# Changes to an antibody Fv against an Emmerichvirinae phage protein

The surface this antibody covered on its target, a phage protein from Emmerichvirinae, comprised short strands, their adjoining loops and a small helical patch. The structures and binding effects described here were all predicted by a model, and none was measured.

Target: MKIKYVNYNYIPVDFHGICLIVPYKFKDGWVAMNDGGTVFAFINRPHSSLGYWLDDKPGFDTETIATVETDIPWCDTIVRVMK

Starting Fv: VH: QVQLTESGPGLVAPSQSLSITCTVSGFSLTDYWMHWVRQPPGKGLEWLVVILLNGNKYYNSALKSRLSISKDNSKSQVFLKMNSLQTDDTAMYYCARERGSYYWGQGTTLTVSS VL: DIELTQSPATLSVTPGDSVSLSCRASQSVYEDLHWYQQKSHESPRLLIKYASDSLSGIPSRFSGSGSGTDFTLSINSVETEDFGMYFCQQVLTSPVTFGGGTKLEIK

The two are predicted to dock like this:
Amino acid sequence: MKIKYVNYNYIPVDFHGICLIVPYKFKDGWVAMNDGGTVFAFINRPHSSLGYWLDDKPGFDTETIATVETDIPWCDTIVRVMK
Amino acid sequence: QVQLTESGPGLVAPSQSLSITCTVSGFSLTDYWMHWVRQPPGKGLEWLVVILLNGNKYYNSALKSRLSISKDNSKSQVFLKMNSLQTDDTAMYYCARERGSYYWGQGTTLTVSS
Amino acid sequence: DIELTQSPATLSVTPGDSVSLSCRASQSVYEDLHWYQQKSHESPRLLIKYASDSLSGIPSRFSGSGSGTDFTLSINSVETEDFGMYFCQQVLTSPVTFGGGTKLEIK
């Protein structure tokens, strides 16, 4: 008997000790948490301004991943999806 | 080429209202945050307001009651209105686009005087 | 509001000197700080973004360092076109705020 995993359209990300599940299209991208606790995924490295993370380049998808309660300052939260 | 050009009335009397237009070219207003910043003669820069991609707005709280921003994406124009002008509102008024980097217009001078 | 304090207010140097301009924030702004040059009757010119990131078209003699509350703009071998005003800007929180500036002038 052999097992094939049929769907790995998502990958796990270690987000400051919390495991988040991120769509595979962001595998070479970034996750970051806005002021207020909402985590987004980005294709290109985002920049921080006025409580928001914004993809550096227009025309690329972003996606809401989770809401997180944490003591980590929002502007220190950016991590790569894959190492 | 990216251009931002401010146009306004130049001279207004106290208690009147300011209306300034920023006309942009070389980029879409749907892709960049747009800011207004002013600089009194011989003084530093004072941020006024931003309009985000989705039309949400954030104001300098000290001036919020007198400020209004809007944009027309199809005309490539951003509008600043300021009410109840006083002589200390005399300044150069700049628009700027932002997406990580700020790109500034040339500015337009407003003088508030009797 | 986050206050940005720049020092010195005026810096008198000879072309060829290397200089450092200081910007200190009243609370941490992390790396969300930009540096500008402004000459008389001109709009601000962005030199350094996010504390230390270089920009296309800006001479390599300009560099930025620091994070949190203490930031430095360095100019290696000042040229005559570098004289003018220099401002820092924080973009972390509303309202966006600017430093009072450092005037770089010829000795």
């Amino acid at each position: 008997m052999k097992i094939k995993y049929v769907n790995y359209n998502y990958i796990p990300v270690d987000f400051h000790g919390i495991c988040l599940i991120v769509p595979y299209k962001f595998k070479d991208g970034w996750v970051a948490m806005n002021d207020g606790g909402t985590v987004f995924a980005f294709i290109n490295r985002p920049h921080s301004s006025l409580g928001y993370w914004l993809d550096d380049k227009p025309g690329f998808d972003t996606e809401t991943i989770a809401t997180v309660e944490t003591d980590i300052p929002w502007c220190d939260t950016i991590v790569r999806v894959m190492k | 080429q990216v251009q931002l050009t401010e146009s306004g009335p130049g001279l207004v009397a106290p208690s009147q209202s300011l209306s300034i237009t920023c006309t942009v070219s070389g980029f879409s207003l749907t892709d960049y945050w747009m800011h207004w910043v002013r600089q009194p003669p011989g003084k530093g820069l004072e941020w006024l307001v931003v309009i985000l991609l989705n039309g949400n707005k954030y104001y300098n709280s000290a001036l919020k009651s007198r400020l209004s921003i809007s944009k027309d994406n199809s005309k490539s124009q951003v509008f600043l209105k300021m009410n109840s002008l006083q002589t200390d509102d005399t300044a150069m008024y700049y628009c700027a686009r932002e997406r990580g980097s700020y790109y500034w217009g040339q500015g337009t001078t407003l003088t508030v005087s009797s | 509001d986050i206050e940005l304090t720049q020092s010195p207010a005026t810096l008198s140097v000879t072309p060829g000197d290397s200089v450092s301009l200081s910007c200190r924030a009243s609370q941490s702004v992390y790396e969300d700080l930009h540096w500008y040059q402004q000459k008389s009757h001109e709009s601000p010119r962005l030199l350094i973004k996010y504390a230390s990131d270089s920009l296309s078209g800006i001479p390599s003699r300009f560099s930025g360092s620091g994070s949190g509350t203490d930031f430095t703009l360095s100019i290696n071998s000042v040229e005559t076109e570098d004289f003018g005003m220099y401002f820092c800007q924080q973009v972390l929180t509303s309202p966006v705020t600017f430093g009072g500036g450092t005037k770089l002038e010829i000795k």

Numbering is sequential along each chain. Antibody residues and changes carry VH or VL, and unprefixed residues are the target's. Each trial was compared with the reference, the best design up to that point.

## Trial 1: VH G100Q, VL V91L, VL T93V

VH G100Q with VL V91L and T93V probably gave a far worse binder. VH Gly100 had hydrogen-bonded through its backbone to His47, as had VL Val91 to Leu50, which VL Thr93 only grazed. The variant could not be placed reliably, leaving the cause unresolved.

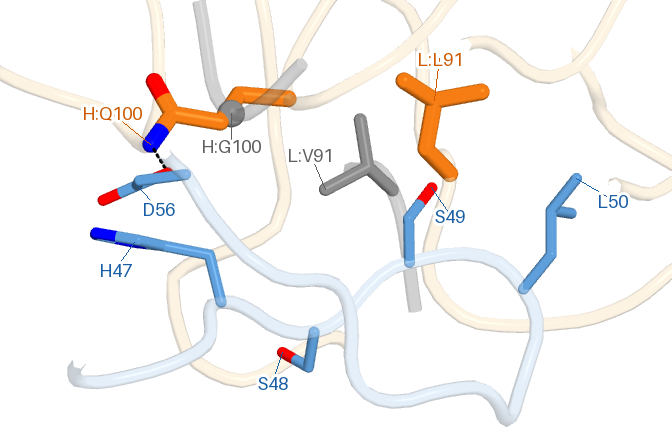
VH G100Q and VL V91L near His47, Ser48, Ser49, Leu50 and Asp56, with old side chains gray, new ones orange and target residues blue. Throughout, dashed lines are the polar contacts of just the one model drawn; only those that persist from model to model count as bonds in the text.

## Trial 2: VH V50L, VH R99L, VL Y50E

Set against the reference, VH V50L and R99L with VL Y50E was a much weaker predicted binder. VH Val50 had only brushed Leu50, but VH Arg99 had spanned His47 and Leu54 through Pro58, and VL Tyr50 had engaged His47 and Ser48. No dependable pose emerged.

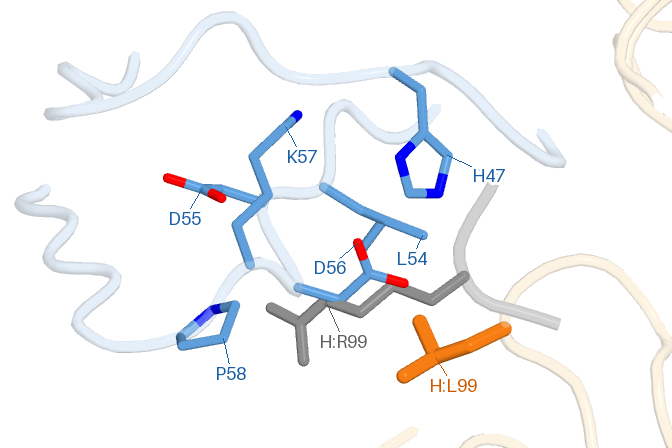
VH R99L beside His47 and Leu54 through Pro58.

## Trial 3: VH E98T, VL Y30W, VL V91Y

Given VH E98T with VL Y30W and V91Y, the model expected greatly diminished binding. VH Glu98 had hydrogen-bonded to Ser49, VL Tyr30 had rested against Pro73, Cys75 and Asp76, and VL Val91 had bonded to the Leu50 backbone. With the pose uncertain, no single change could be blamed.

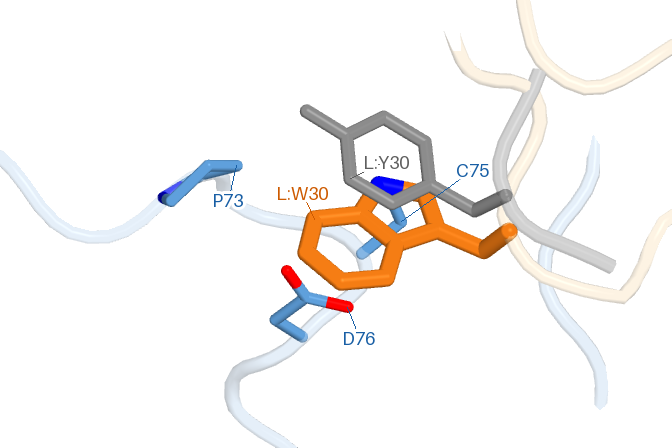
VL Y30W, laid onto the reference pose, beside Pro73, Cys75 and Asp76.

## Trial 4: VH R99Q

VH R99Q was predicted to make the binder far inferior. In CDR-H3, the arginine had lain against His47, Leu54, Asp56 and Pro58 while hydrogen-bonding to the Asp55 and Lys57 backbone. Glutamine kept only the Asp56 contact and the pose shifted, suggesting that the site needed arginine's reach and guanidinium group.

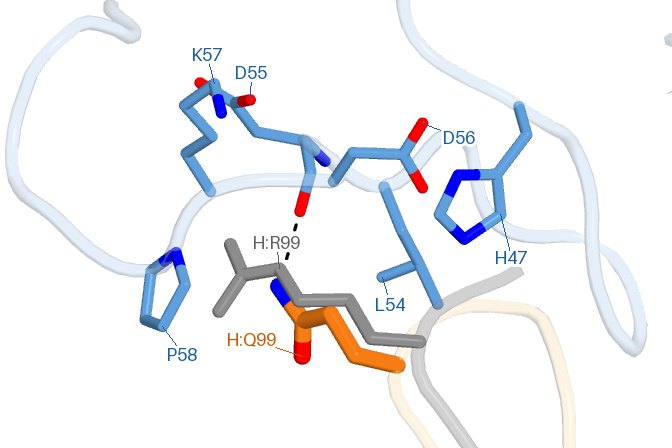
VH R99Q with His47 and Leu54 through Pro58.

## Trial 5: VH G100K

VH G100K was strongly unfavorable in the prediction. The glycine had bonded to His47 through its backbone, whereas the lysine variant found no trustworthy placement. This part of CDR-H3 may have depended on glycine's small size or conformational freedom.

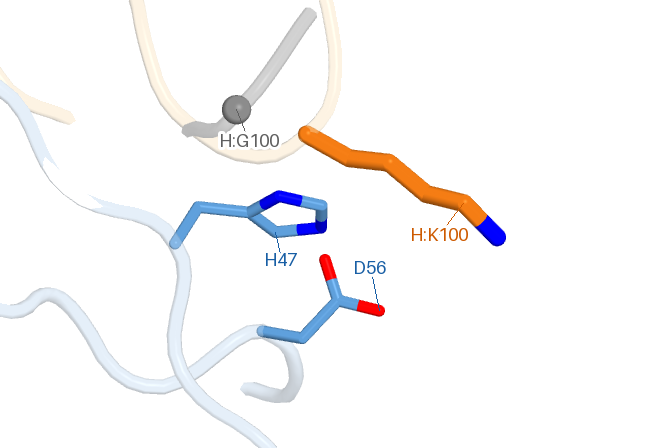
VH G100K near His47 and Asp56.

## Trial 6: VH D31L, VH Y58Q, VL T93S

With VH D31L and Y58Q plus VL T93S, predicted engagement was comparable to the reference, which was retained. VH Leu31 touched Pro58 as aspartate had, and VL Ser93 still grazed Leu50. VH Gln58 traded tyrosine's packing and hydrogen bond with Tyr52 for a bond to the Leu50 backbone. VH Arg99 lost His47, while VL Tyr30 gained a hydrogen bond to Asp76, so gains may have offset losses.

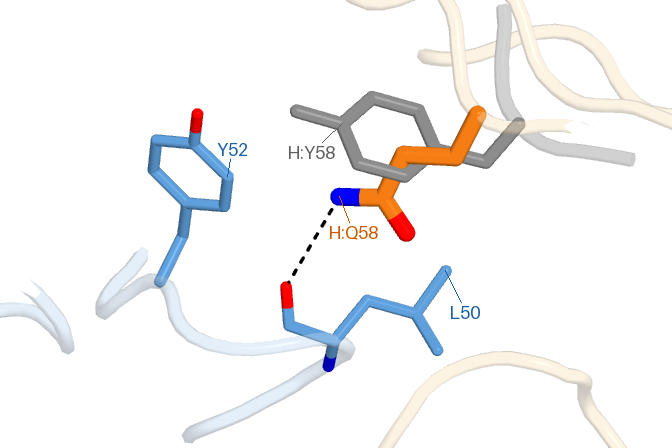
VH Y58Q beside Leu50 and Tyr52.

## Trial 7: VH W33S, VL D32L, VL L92S

VH W33S with VL D32L and L92S probably made a far poorer binder. The changes removed the VH Trp33 ring from Ser49, Leu50, Tyr52 and Leu54, the VL Asp32 hydrogen bond to Ser48, and the VL Leu92 side chain from Trp74 and Cys75. No convincing complex resulted, and any of these losses could have contributed.

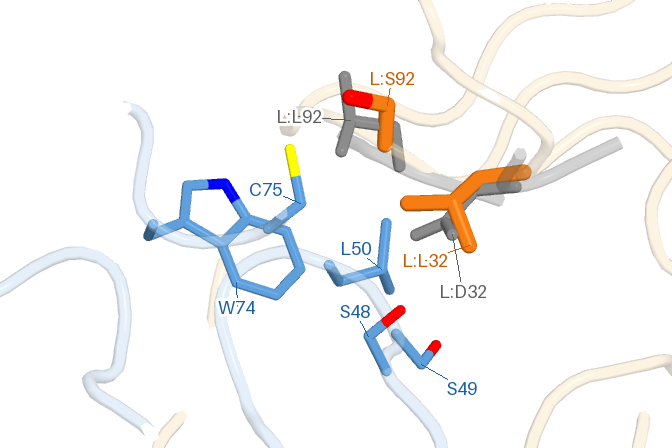
VL L92S and D32L near Ser48, Ser49, Leu50, Trp74 and Cys75.

## Trial 8: VH R99L

The VH R99L variant was predicted to bind much more weakly than the reference. Of arginine's partners, leucine kept only Pro58, and its side chain could not bond to backbone. VH Tyr58 also lost Tyr52, and VH Gly100 lost its bond to His47. Like glutamine, leucine appeared too short for the job.

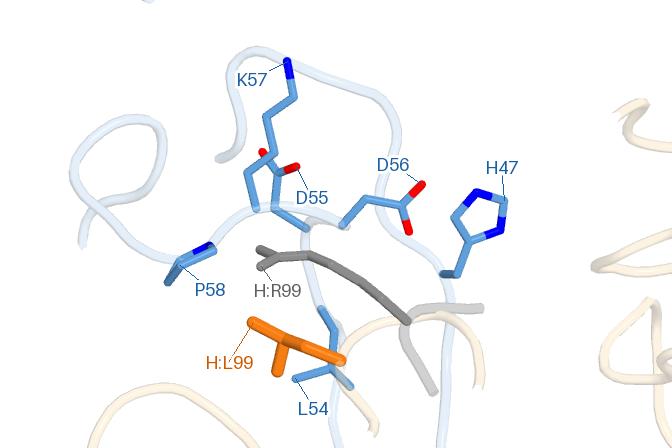
VH R99L among His47 and Leu54 through Pro58.

## Trial 9: VH L52I

Given VH L52I, the model expected improved binding, and this became the reference. In CDR-H2, isoleucine sat against Tyr52 just as leucine had. An aliphatic side chain suits an aromatic neighbor, but the unchanged contacts did not explain the gain.

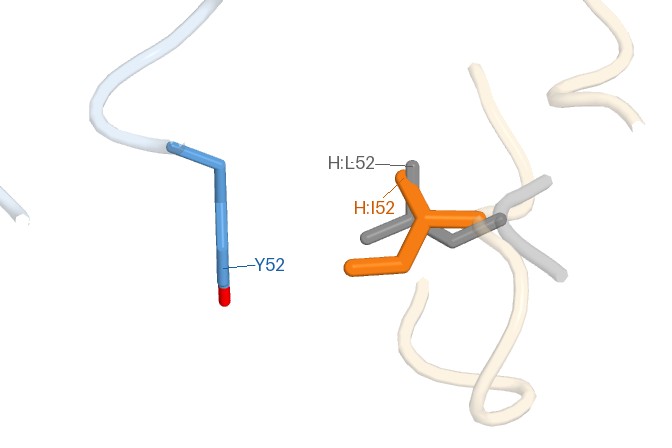
VH L52I beside Tyr52.

## Trial 10: VH I52L, VL Y30W, VL E31T

VH I52L with VL Y30W and E31T gave a superior predicted binder, and all three were carried forward. VL Trp30 preserved the packing with Pro73, Cys75 and Asp76 and added a hydrogen bond to Asp76, plausibly through its indole NH. Neither residue at VL 31 made steady contact, though threonine removed a negative charge that had lain near Asp76 in the starting design.

The restored VH Leu52 still met Tyr52, and VH Arg99 exchanged its Lys57 backbone bond for packing. The credit belonged to the combination.

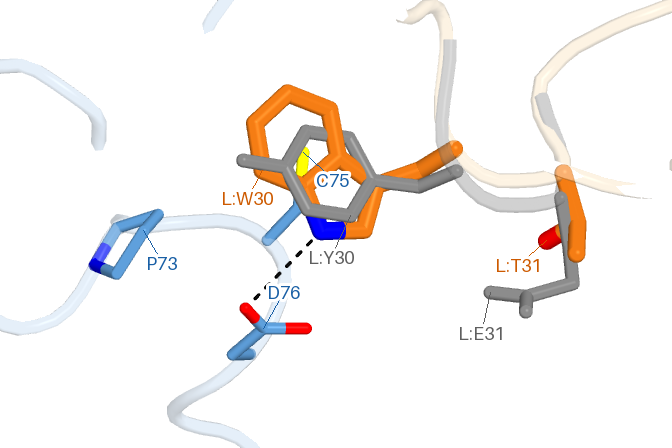
VL Y30W and E31T near Pro73, Cys75 and Asp76.

## Trial 11: VH Y58G, VH G100K, VL S94G

VH Y58G and G100K with VL S94G was computed to be highly unfavorable. VH Gly58 lost Tyr52 without the substitute bond that glutamine had made, while VL 94 still only skimmed Leu50. VH Lys100 kept the backbone bond to His47 and formed a salt bridge with Asp56, but VH Arg99 lost His47. An attractive charge pair was evidently insufficient.

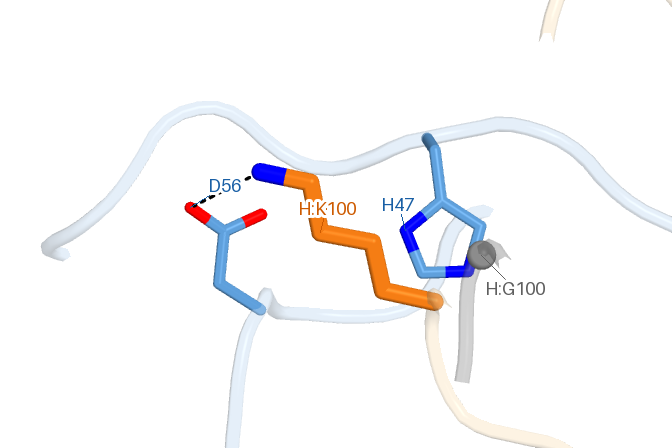
VH G100K with His47 and Asp56.

## Trial 12: VH V50N

VH V50N sharply reduced predicted engagement. Valine and asparagine both made only glancing contact with Leu50, yet VH Arg99 lost its packing with His47 and Leu54. The valine may have supported the binding loops in a way that a polar amide could not.

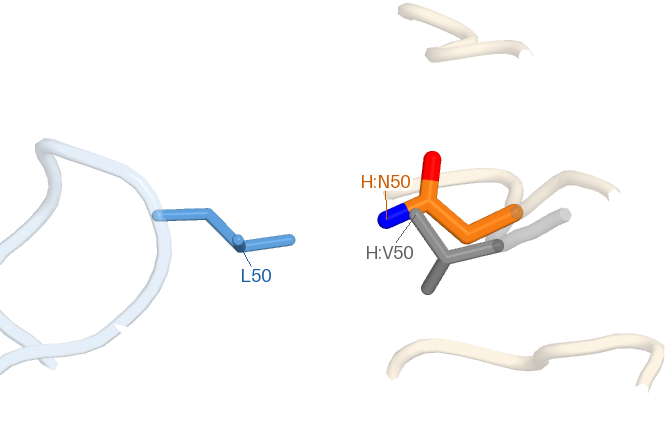
VH V50N near Leu50.

## Trial 13: VL Y50N

VL Y50N probably produced a much worse binder. In CDR-L2, tyrosine had leaned on His47 and hydrogen-bonded to the Ser48 backbone, whereas asparagine scarcely reached either. VH Arg99 lost His47 and Leu54, and VL Leu92 lost its backbone bond to Gly51. A new salt bridge from VL Lys49 to Asp56 apparently could not replace the ring.

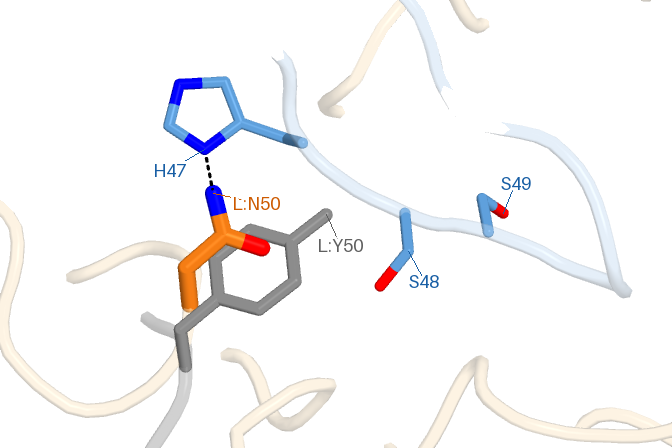
VL Y50N beside His47, Ser48 and Ser49.

## Trial 14: VL W30Y, V91I, T93S

Against the reference, VL W30Y, V91I and T93S gave a weaker predicted binder. VL Tyr30 kept its packing but lacked the hydrogen bond to Asp76, and VH Arg99 lost Lys57. VL Ile91 retained the Leu50 backbone bond and added contact with Ser49, while VL 93 stayed peripheral. The result fitted a preference for tryptophan without isolating it.

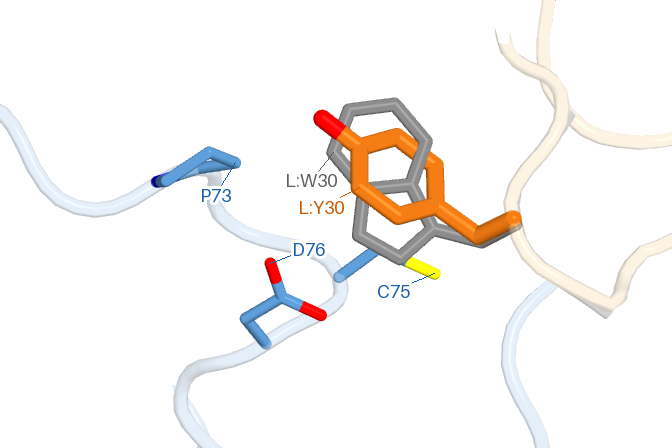
VL W30Y beside Pro73, Cys75 and Asp76.

## Trial 15: VH G100P

Given VH G100P, the model expected severely diminished binding. Proline touched His47 and Asp56 but lost the backbone bond to His47, as its lack of an amide hydrogen might suggest. VH Arg99 came away from His47, Leu54 and Lys57. As with lysine, replacing glycine seemed to disturb the loop.

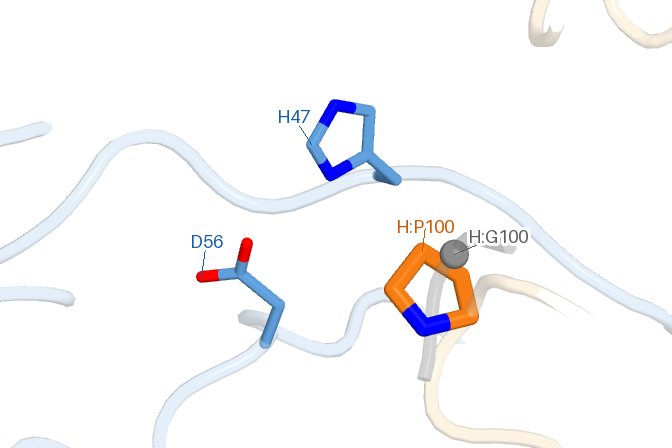
VH G100P near His47 and Asp56.

## Trial 16: VL W30Y, V91Y, T93I

VL W30Y, V91Y and T93I left the binder far inferior in the prediction. VL Tyr30 lost both Pro73 and the hydrogen bond to Asp76, and VH Arg99 lost Lys57. VL Tyr91 kept the Leu50 backbone bond and reached Ser49, while VL Ile93 only brushed Leu50. Bulk at VL 91 may have strained the fit, though it was never tested alone.

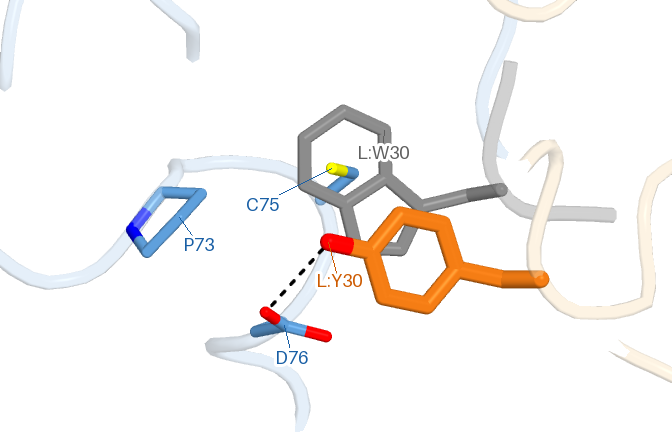
VL W30Y with Pro73, Cys75 and Asp76.

## The final design: VL Y30W and E31T

The best design came from trial 10. It differed from the start only by VL Y30W and E31T, had a confidently modelled interface and was predicted to bind better.

Final Fv: VH: QVQLTESGPGLVAPSQSLSITCTVSGFSLTDYWMHWVRQPPGKGLEWLVVILLNGNKYYNSALKSRLSISKDNSKSQVFLKMNSLQTDDTAMYYCARERGSYYWGQGTTLTVSS VL: DIELTQSPATLSVTPGDSVSLSCRASQSVWTDLHWYQQKSHESPRLLIKYASDSLSGIPSRFSGSGSGTDFTLSINSVETEDFGMYFCQQVLTSPVTFGGGTKLEIK

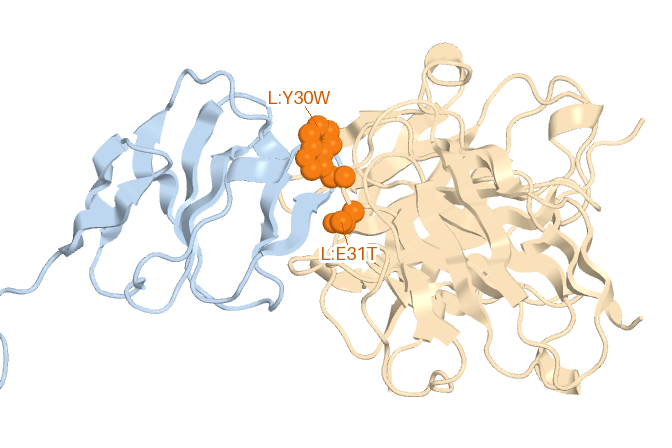
The final complex, with the target pale blue, the binder pale orange and the side chains that differ from the start as orange spheres.

## What the predictions favor on this target

Single changes made the clearest case for a long arginine at VH 99 along Leu54 through Pro58, a glycine at VH 100 beside His47, an aromatic tyrosine at VL 50 against His47 and Ser48, and a nonpolar valine at VH 50. Near Tyr52, VH 52 accepted either aliphatic residue tried, with isoleucine ahead in the direct comparison. At the helical patch, the predictions favored VL Trp30 together with uncharged VL Thr31.

The final interface also included VH Trp33 over Ser49, Leu50, Tyr52 and Leu54, hydrogen bonds from VH Glu98 and VL Asp32 to the target's serines, and backbone pairing of VL Val91 and Leu92 with the Leu50 and Gly51 loop. These positions were changed only in groups, so their individual importance remained uncertain.

The predictions argued against shortening VH 99, replacing VH Gly100, putting asparagine at position 50 of either chain and, less certainly, enlarging VL 91. New salt bridges to Asp56 did not rescue variants that had given up existing packing and hydrogen bonds.